Substitutions in a nanobody against a RelE/ParE family toxin

The target is a type II toxin-antitoxin system RelE/ParE family toxin: MVVYKTRWFDRWSRKHGLQDLSLCNAVDEMMAGLYDADLGGGLFKKRIAREGQGKRSGFRTLIATNKGNRWIFVFGFPKNQRSNIDKDEQEALKRLASELLSYTDEDLEKAKLEDELIGVNCHEEN

The starting nanobody, numbered sequentially rather than by an antibody scheme: EVQLQASGGGLVQAGGSLRLSCAASGSTFFELYWAWYRQSPGKERELVAKSYSPSGPYADSVKGRFTISNDAAKNTVDLQMNSLKPEDTAVYYCNAYLVLITGGRVRAQEVWGQGTQVTVSS

The predicted pose of the binder on its target:
């Protein structure tokens, strides 16, 4: 099992303080069947809770996965900013998910070397 | 938005080589794939190569002679053309299918560059 972020998601998640550990926990939950929606084509919606001071807020994330060895966070937004993605966005993200899930191991290594995909560190030491 | 600019065309003798380059500029994007197409006078535009993987697909007529490659750091895709033949003479177009995120919104978009002329003489 390997977990990735797209370059955009990496920048967005850092801006919002969404830590790699939270992404790893979300993947564990999804492996146990805990996700908010299956959008088809390997694209899933998953809420990630955020500890708040007085008012809890969270994120909705979009993840491309085969539910096995590949988990790629591709988009996200704060829950208090938007309720959902629109139809055109869903279609674009499904095409992105299909492409990412079709990658060979060589394609993945190239994407990592070019910073298009960033590995998620699920080790507590990092 | 995103704009593509192709370059590197020119006149070359049969058996020679050329390297075409296509540079993307504008908004941040995630490319789903790059492609090169070509069009000879009086013919339909044809696919030359796509960058789904390092090995292709390639048109049968260029397999083994042309290599597509991309450089994400420079946002470029190249087409290395070796062992050129007169029948490779055409206008070459770069193409990309992209996912864009602008203003917090996601969009898929096909983008085409301007053509660059390749002429292979006997």
């Amino acid at each position: 099992m390997v977990v990735y972020k797209t370059r955009w998601f990496d920048r967005w998640s850092r801006k919002h303080g969404l830590q790699d550990l939270s992404l790893c926990n979300a993947v564990d939950e999804m492996m146990a069947g805990l996700y908010d929606a299956d959008l088809g084509g390997g694209l899933f919606k998953k809420r990630i809770a955020r500890e708040g001071q007085g008012k809890r807020s969270g994120f909705r994330t979009l993840i491309a996965t085969n539910k096995g060895n590949r988990w790629i966070f591709v988009f996200g937004f704060p829950k208090n900013q938007r309720s959902n993605i629109d139809k055109d966005e869903q279609e674009a993200l499904k095409r992105l998910a299909s492409e990412l899930l079709s990658y060979t191991d060589e394609d993945l290594e190239k994407a990592k070397l070019e910073d298009e995909l960033i590995g998620v560190n699920c080790h507590e030491e990092n | 938005e995103v704009q593509l600019q192709a370059s590197g065309g020119g006149l070359v003798q049969a058996g020679g080589s050329l390297r075409l380059s296509c540079a993307a500029s504008g908004s941040t994007f995630f490319e789903l794939y790059w492609a090169w197409y070509r069009q000879s006078p009086g013919k339909e535009r044809e696919l030359v190569a796509k960058s789904y993987s390092p090995s292709g697909p390639y048109a049968d007529s260029v397999k083994g002679r042309f290599t597509i490659s991309n450089d994400a750091a420079k946002n470029t895709v190249d087409l290395q053309m070796n062992s050129l033949k007169p029948e490779d003479t055409a206008v070459y177009y770069c193409n990309a299918y992209l996912v864009l995120i602008t203003g917090g919104r996601v969009r898929a978009q096909e983008v085409w560059g301007q053509g660059t002329q390749v002429t292979v003489s006997s």

All structures and effects on binding here are computed predictions, not measurements.

1. Y52N+P54Y+V106R is predicted to underperform the starting design, our first reference, by a wide margin. The variant has no reliable placement, so its contacts can't be read. In the reference, CDR3 Val106 lies against the target's Phe75, Glu89 and Leu93, and CDR2 Tyr52 against its Glu99. Arginine may be too large for that partly greasy spot, but any of the three substitutions could be responsible.

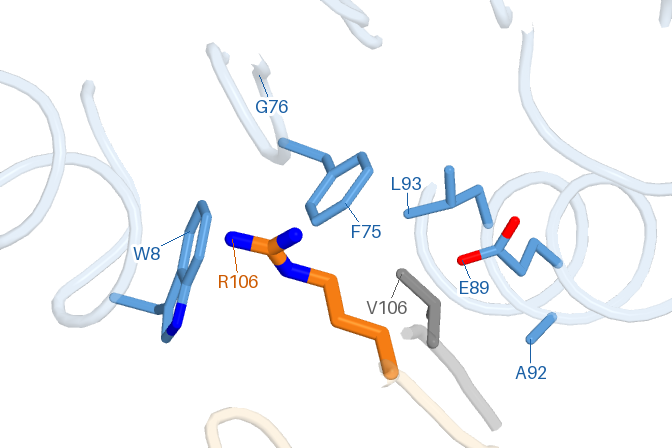
V106R overlaid on the reference pose near target Phe75, Glu89 and Leu93, with the old side chain gray, the new orange and the target blue. Throughout, dashed lines are the polar contacts of just the one model drawn; the text goes by what most predictions agree on, which may be fewer bonds.

2. With F30Y+S53D+G104L, the binder likely ranks far below the reference, and its position is uncertain. CDR1 Phe30 had rested on the target's Leu96 and Leu100, where a hydroxyl could be awkward. Asp53 would bring negative charge near target Asp107, and leucine could strain the loop where Gly104 makes a backbone hydrogen bond to target Arg82.

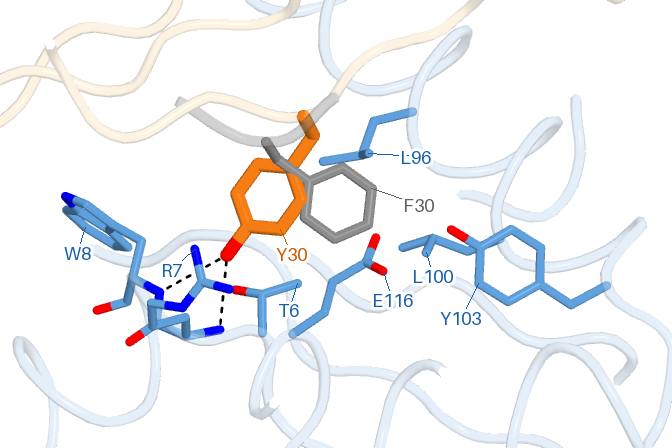
F30Y near target Trp8, Leu96 and Leu100.

3. P54F is expected to leave the binder about as potent at binding as the reference. Pro54 in CDR2 only grazes the target's Glu106 and Asp107, while phenylalanine lies against Asp107 and Lys110. This charged surface seems to offer an aromatic ring little, and proline stays.

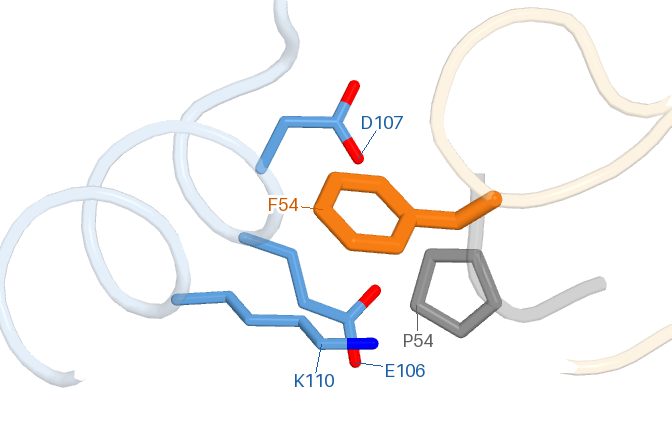
P54F beside target Glu106, Asp107 and Lys110.

4. If the binder takes on A108L, its engagement with the target will likely be greatly enhanced. This CDR3 position still touches target Ala92, and leucine presumably covers that small helical residue better. Elsewhere, binder Thr28 gains a hydrogen bond to target Arg11, and framework Ala72 a backbone one to target Glu114. Binder Leu32 leaves the target's Leu96 and Glu99, and Tyr97 loses its hydrogen bond to target Arg95. This becomes the reference.

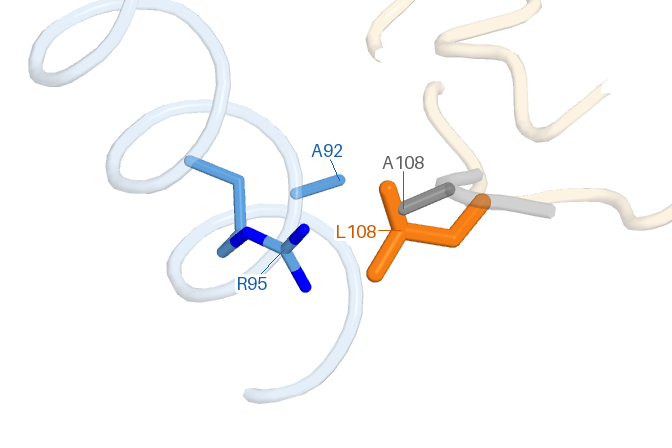
A108L beside target Ala92 and Arg95.

5. Substitution set F30S+V106T+L108Y is predicted to fall far short of the reference, with no dependable binding arrangement. All three positions had made nonpolar contacts: Phe30 with the target's Leu96 and Leu100, Val106 with its Phe75 and Leu93, and Leu108 with its Ala92. Adding a hydroxyl at each, and losing the Phe30 ring, plausibly undermines that packing.

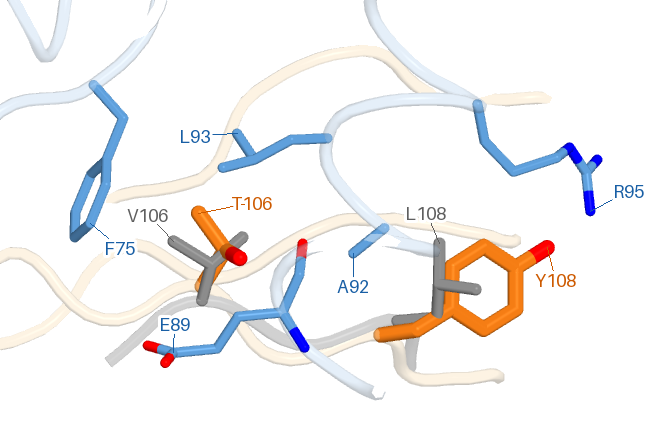
V106T+L108Y overlaid on the reference pose near target Phe75, Ala92 and Leu93.

6. With V106A, the binder likely ranks alongside the reference. Alanine no longer reaches target Phe75, but still touches Glu89 and Leu93 and keeps the backbone hydrogen bond to Glu89. Valine's extra bulk therefore looks dispensable, though the reference is unchanged.

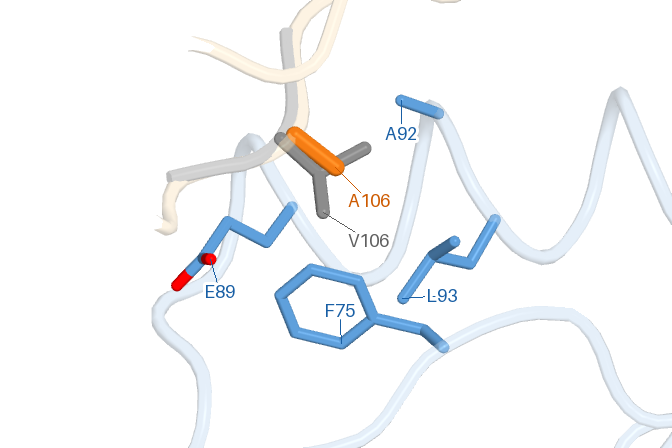
V106A near target Phe75, Glu89 and Leu93.

7. E31I+V99I+V106A may make the binder far less potent at binding, and no trustworthy pose emerges. Since V106A was tolerated alone, suspicion falls on the other two or the combination. Ile99 could crowd target Leu96, which Val99 touched. Removing CDR1 Glu31 from near the like-charged target Glu116 sounds helpful, but any benefit is hidden.

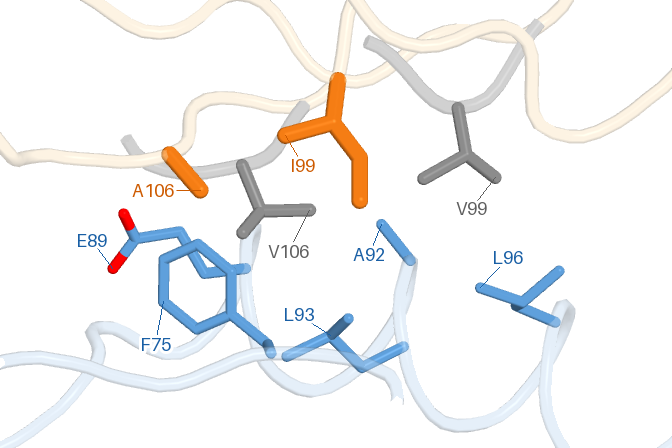
V106A+V99I near target Phe75, Leu93 and Leu96.

8. If the binder takes on Y97W, its engagement will likely be badly impaired. Either ring only brushes target Arg95 from CDR3, but the binder shifts: Thr28 loses its hydrogen bond to target Arg11, and Phe30 trades the target's Leu100 and Glu116 for Trp8. The larger ring may disturb how the loops sit.

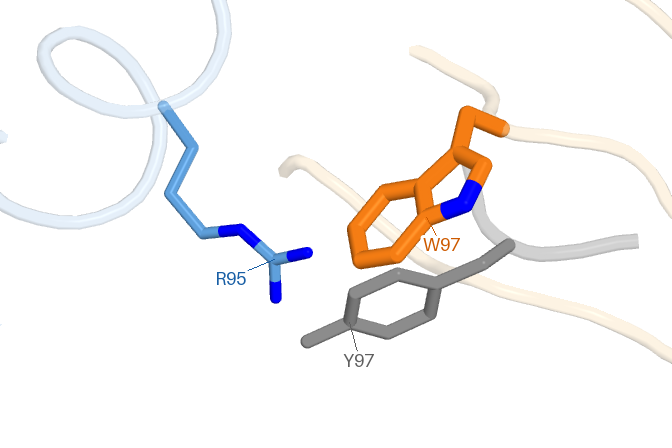
Y97W next to target Arg95.

9. L32I+S53N+I101M is predicted to underperform the reference heavily. Ile32 loses the contact Leu32 had with target Arg95. Asn53 keeps serine's hydrogen bond to target Asp107, and CDR3 Met101 keeps isoleucine's packing against the target's Trp8 and Phe75. However, the binder moves, taking Phe30 off target Leu96 and Leu100 and Thr28 off target Arg11. That lost CDR1 grip may explain the drop.

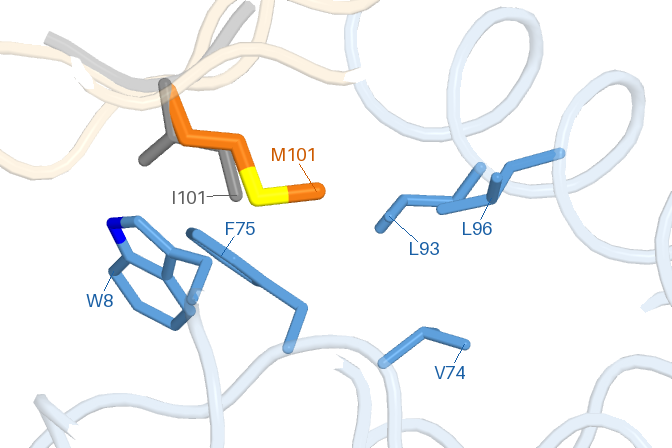
I101M near target Trp8 and Phe75.

10. With L108Q, the binder likely ranks far below the reference. Glutamine still touches target Ala92 and even adds a hydrogen bond to Arg95, but the binder's Ala72 backbone bond and Ala73 packing with target Glu114 disappear. An exposed hydrogen bond apparently can't replace leucine's nonpolar cover.

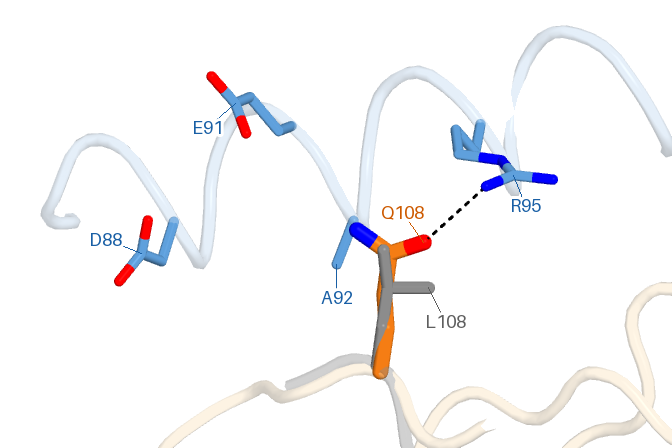
L108Q near target Ala92 and Arg95.

11. L32F+Y97V+I101F may render the binder less potent at binding than the reference. Phe32 adds target Glu99 to its Arg95 contact, Phe101 stays against the target's Trp8 and Phe75, and Val97 has no lasting contact. Binder Arg107 gains salt bridges to target Asp86 and Glu89, while the framework's Ala72 and Ala73 lose their links to target Glu114. These mixed changes don't identify a culprit.

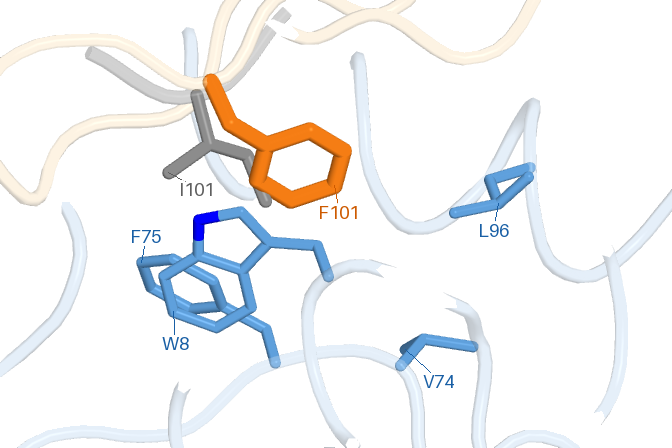
I101F near target Trp8 and Phe75.

12. If the binder takes on L32F+S53R+V106A, its engagement will likely be enhanced. Phe32 spreads from target Arg95 across Leu96 and Glu99. Where Ser53 hydrogen-bonded to target Asp107, Arg53 forms salt bridges with Glu99 and Asp107, hydrogen-bonds to Ser102 and lies against Tyr103: a long cation suits this acidic patch. Ala106 keeps the backbone bond to target Glu89, and binder Arg107 pairs with target Asp86. V106A was neutral alone, so the other two probably contribute, though neither is isolated. All three carry forward in the new reference.

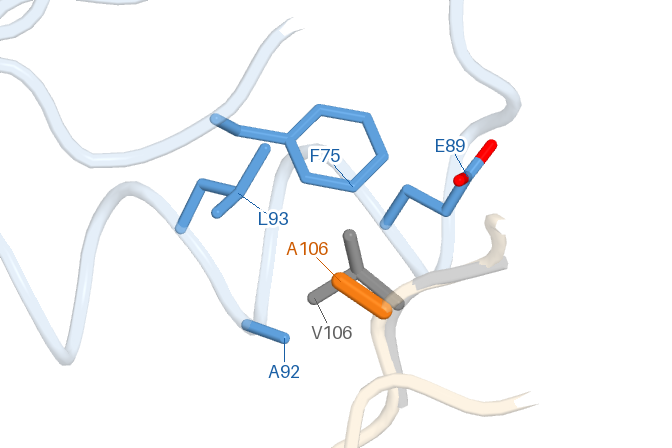
V106A among target Phe75, Glu89, Ala92 and Leu93.

13. Substitution set T28F+F32M+V99S is predicted to trail the reference by a long way. Phe28 gives up threonine's contacts with the target's Trp8 and Arg11, and Met32 retains target Arg95 but not Leu96 or Glu99. Ser99, like valine here, makes only glancing contact, so the CDR1 losses are the likelier cause.

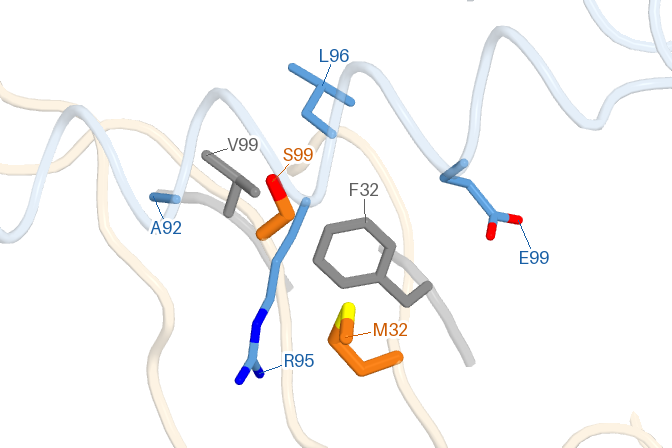
F32M+V99S near target Ala92, Arg95, Leu96 and Glu99.

14. With F32E+Y52R+R53W, the binder likely ranks far below the reference. Glu32 falls out of contact, possibly repelled by target Glu99. Arg52 swaps tyrosine's hydrogen bond with that glutamate for a salt bridge to target Glu116, while Trp53 only rests on target Ser102, without arginine's salt bridges. The whole binder shifts, so a new charge pair doesn't seem to make up for the old network.

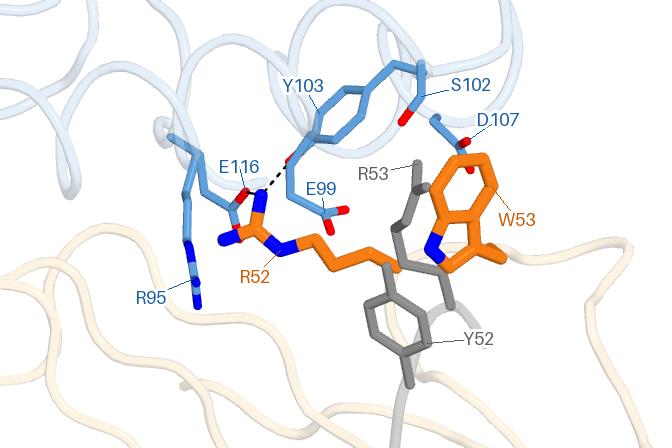
R53W+Y52R near target Glu99, Ser102, Asp107 and Glu116.

15. T28D may leave the binder about equally potent at binding. Aspartate still touches target Trp8 and turns the hydrogen bond with Arg11 into a salt bridge. The cost of shedding water may cancel the added attraction. Thr28 stays.

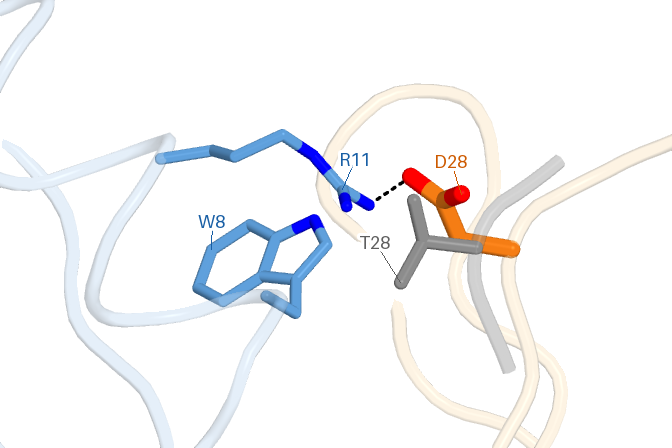
T28D beside target Trp8 and Arg11.

16. If the binder takes on F32N+R53M+G104Y, its engagement will likely be severely impaired, with no convincing placement on the target. Asn32 removes the ring that covered target Leu96, Met53 can't form salt bridges with target Glu99 and Asp107, and Tyr104 replaces the flexible glycine by target Arg82. Any of these could matter.

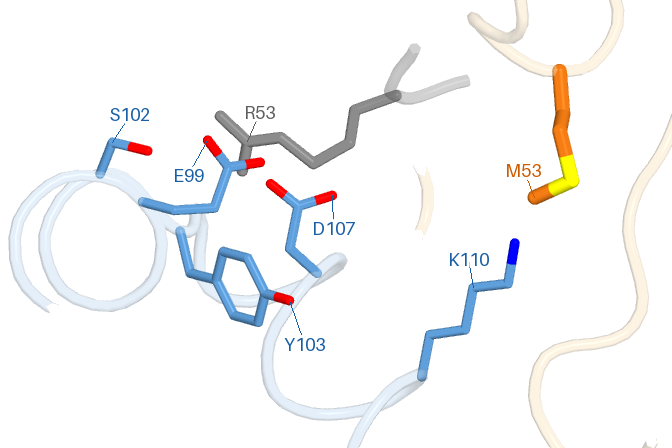
R53M overlaid on the reference pose near target Glu99, Ser102 and Asp107.

17. P54F, on the current reference, is predicted to underperform by a wide margin. Pro54 has no stable target contact, whereas phenylalanine reaches the target's Asp107, Lys110 and Glu114. The added contacts don't explain the drop. Since the same substitution was neutral in variant 3, proline may now matter for positioning the neighboring Arg53.

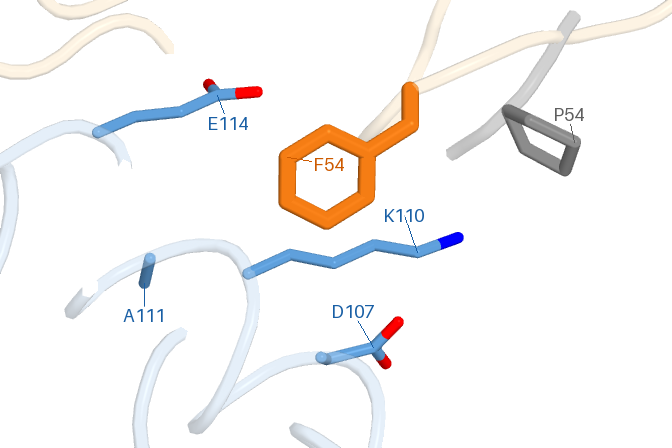
P54F near target Asp107, Lys110 and Glu114.

The best design is variant 12, carrying L32F+S53R+V106A+A108L. It is predicted to bind far better than the start, with a confidently modelled interface: EVQLQASGGGLVQAGGSLRLSCAASGSTFFEFYWAWYRQSPGKERELVAKSYRPSGPYADSVKGRFTISNDAAKNTVDLQMNSLKPEDTAVYYCNAYLVLITGGRARLQEVWGQGTQVTVSS

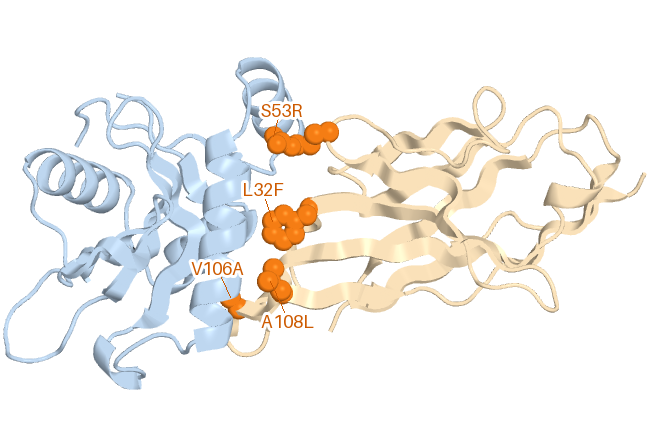
The final complex, with the target pale blue, the binder pale orange and side chains that differ from the start as orange spheres.

The predictions favor nonpolar cover for the target's helical face from Ala92 to Leu100. The clearest case is leucine at binder position 108, which beats both alanine and glutamine. Phe30 and Phe32 cover target Leu96, and Ile101 meets target Trp8 and Phe75. Position 106 can be alanine or valine, with its backbone bonded to target Glu89.

Around that core, the favored design meets acid with base: binder Arg53 with target Glu99 and Asp107, Arg105 with target Asp86 and Glu89, and Arg107 with target Asp86. Binder Tyr52 hydrogen-bonds to target Glu99, and either threonine or aspartate at position 28 suits target Arg11.

The predictions argue against tryptophan at binder position 97, glutamine at 108 and phenylalanine at 54 in the final design. More tentatively, since they were only changed in combination, avoid polar residues at 30 and 32 and bulky replacements for Gly104.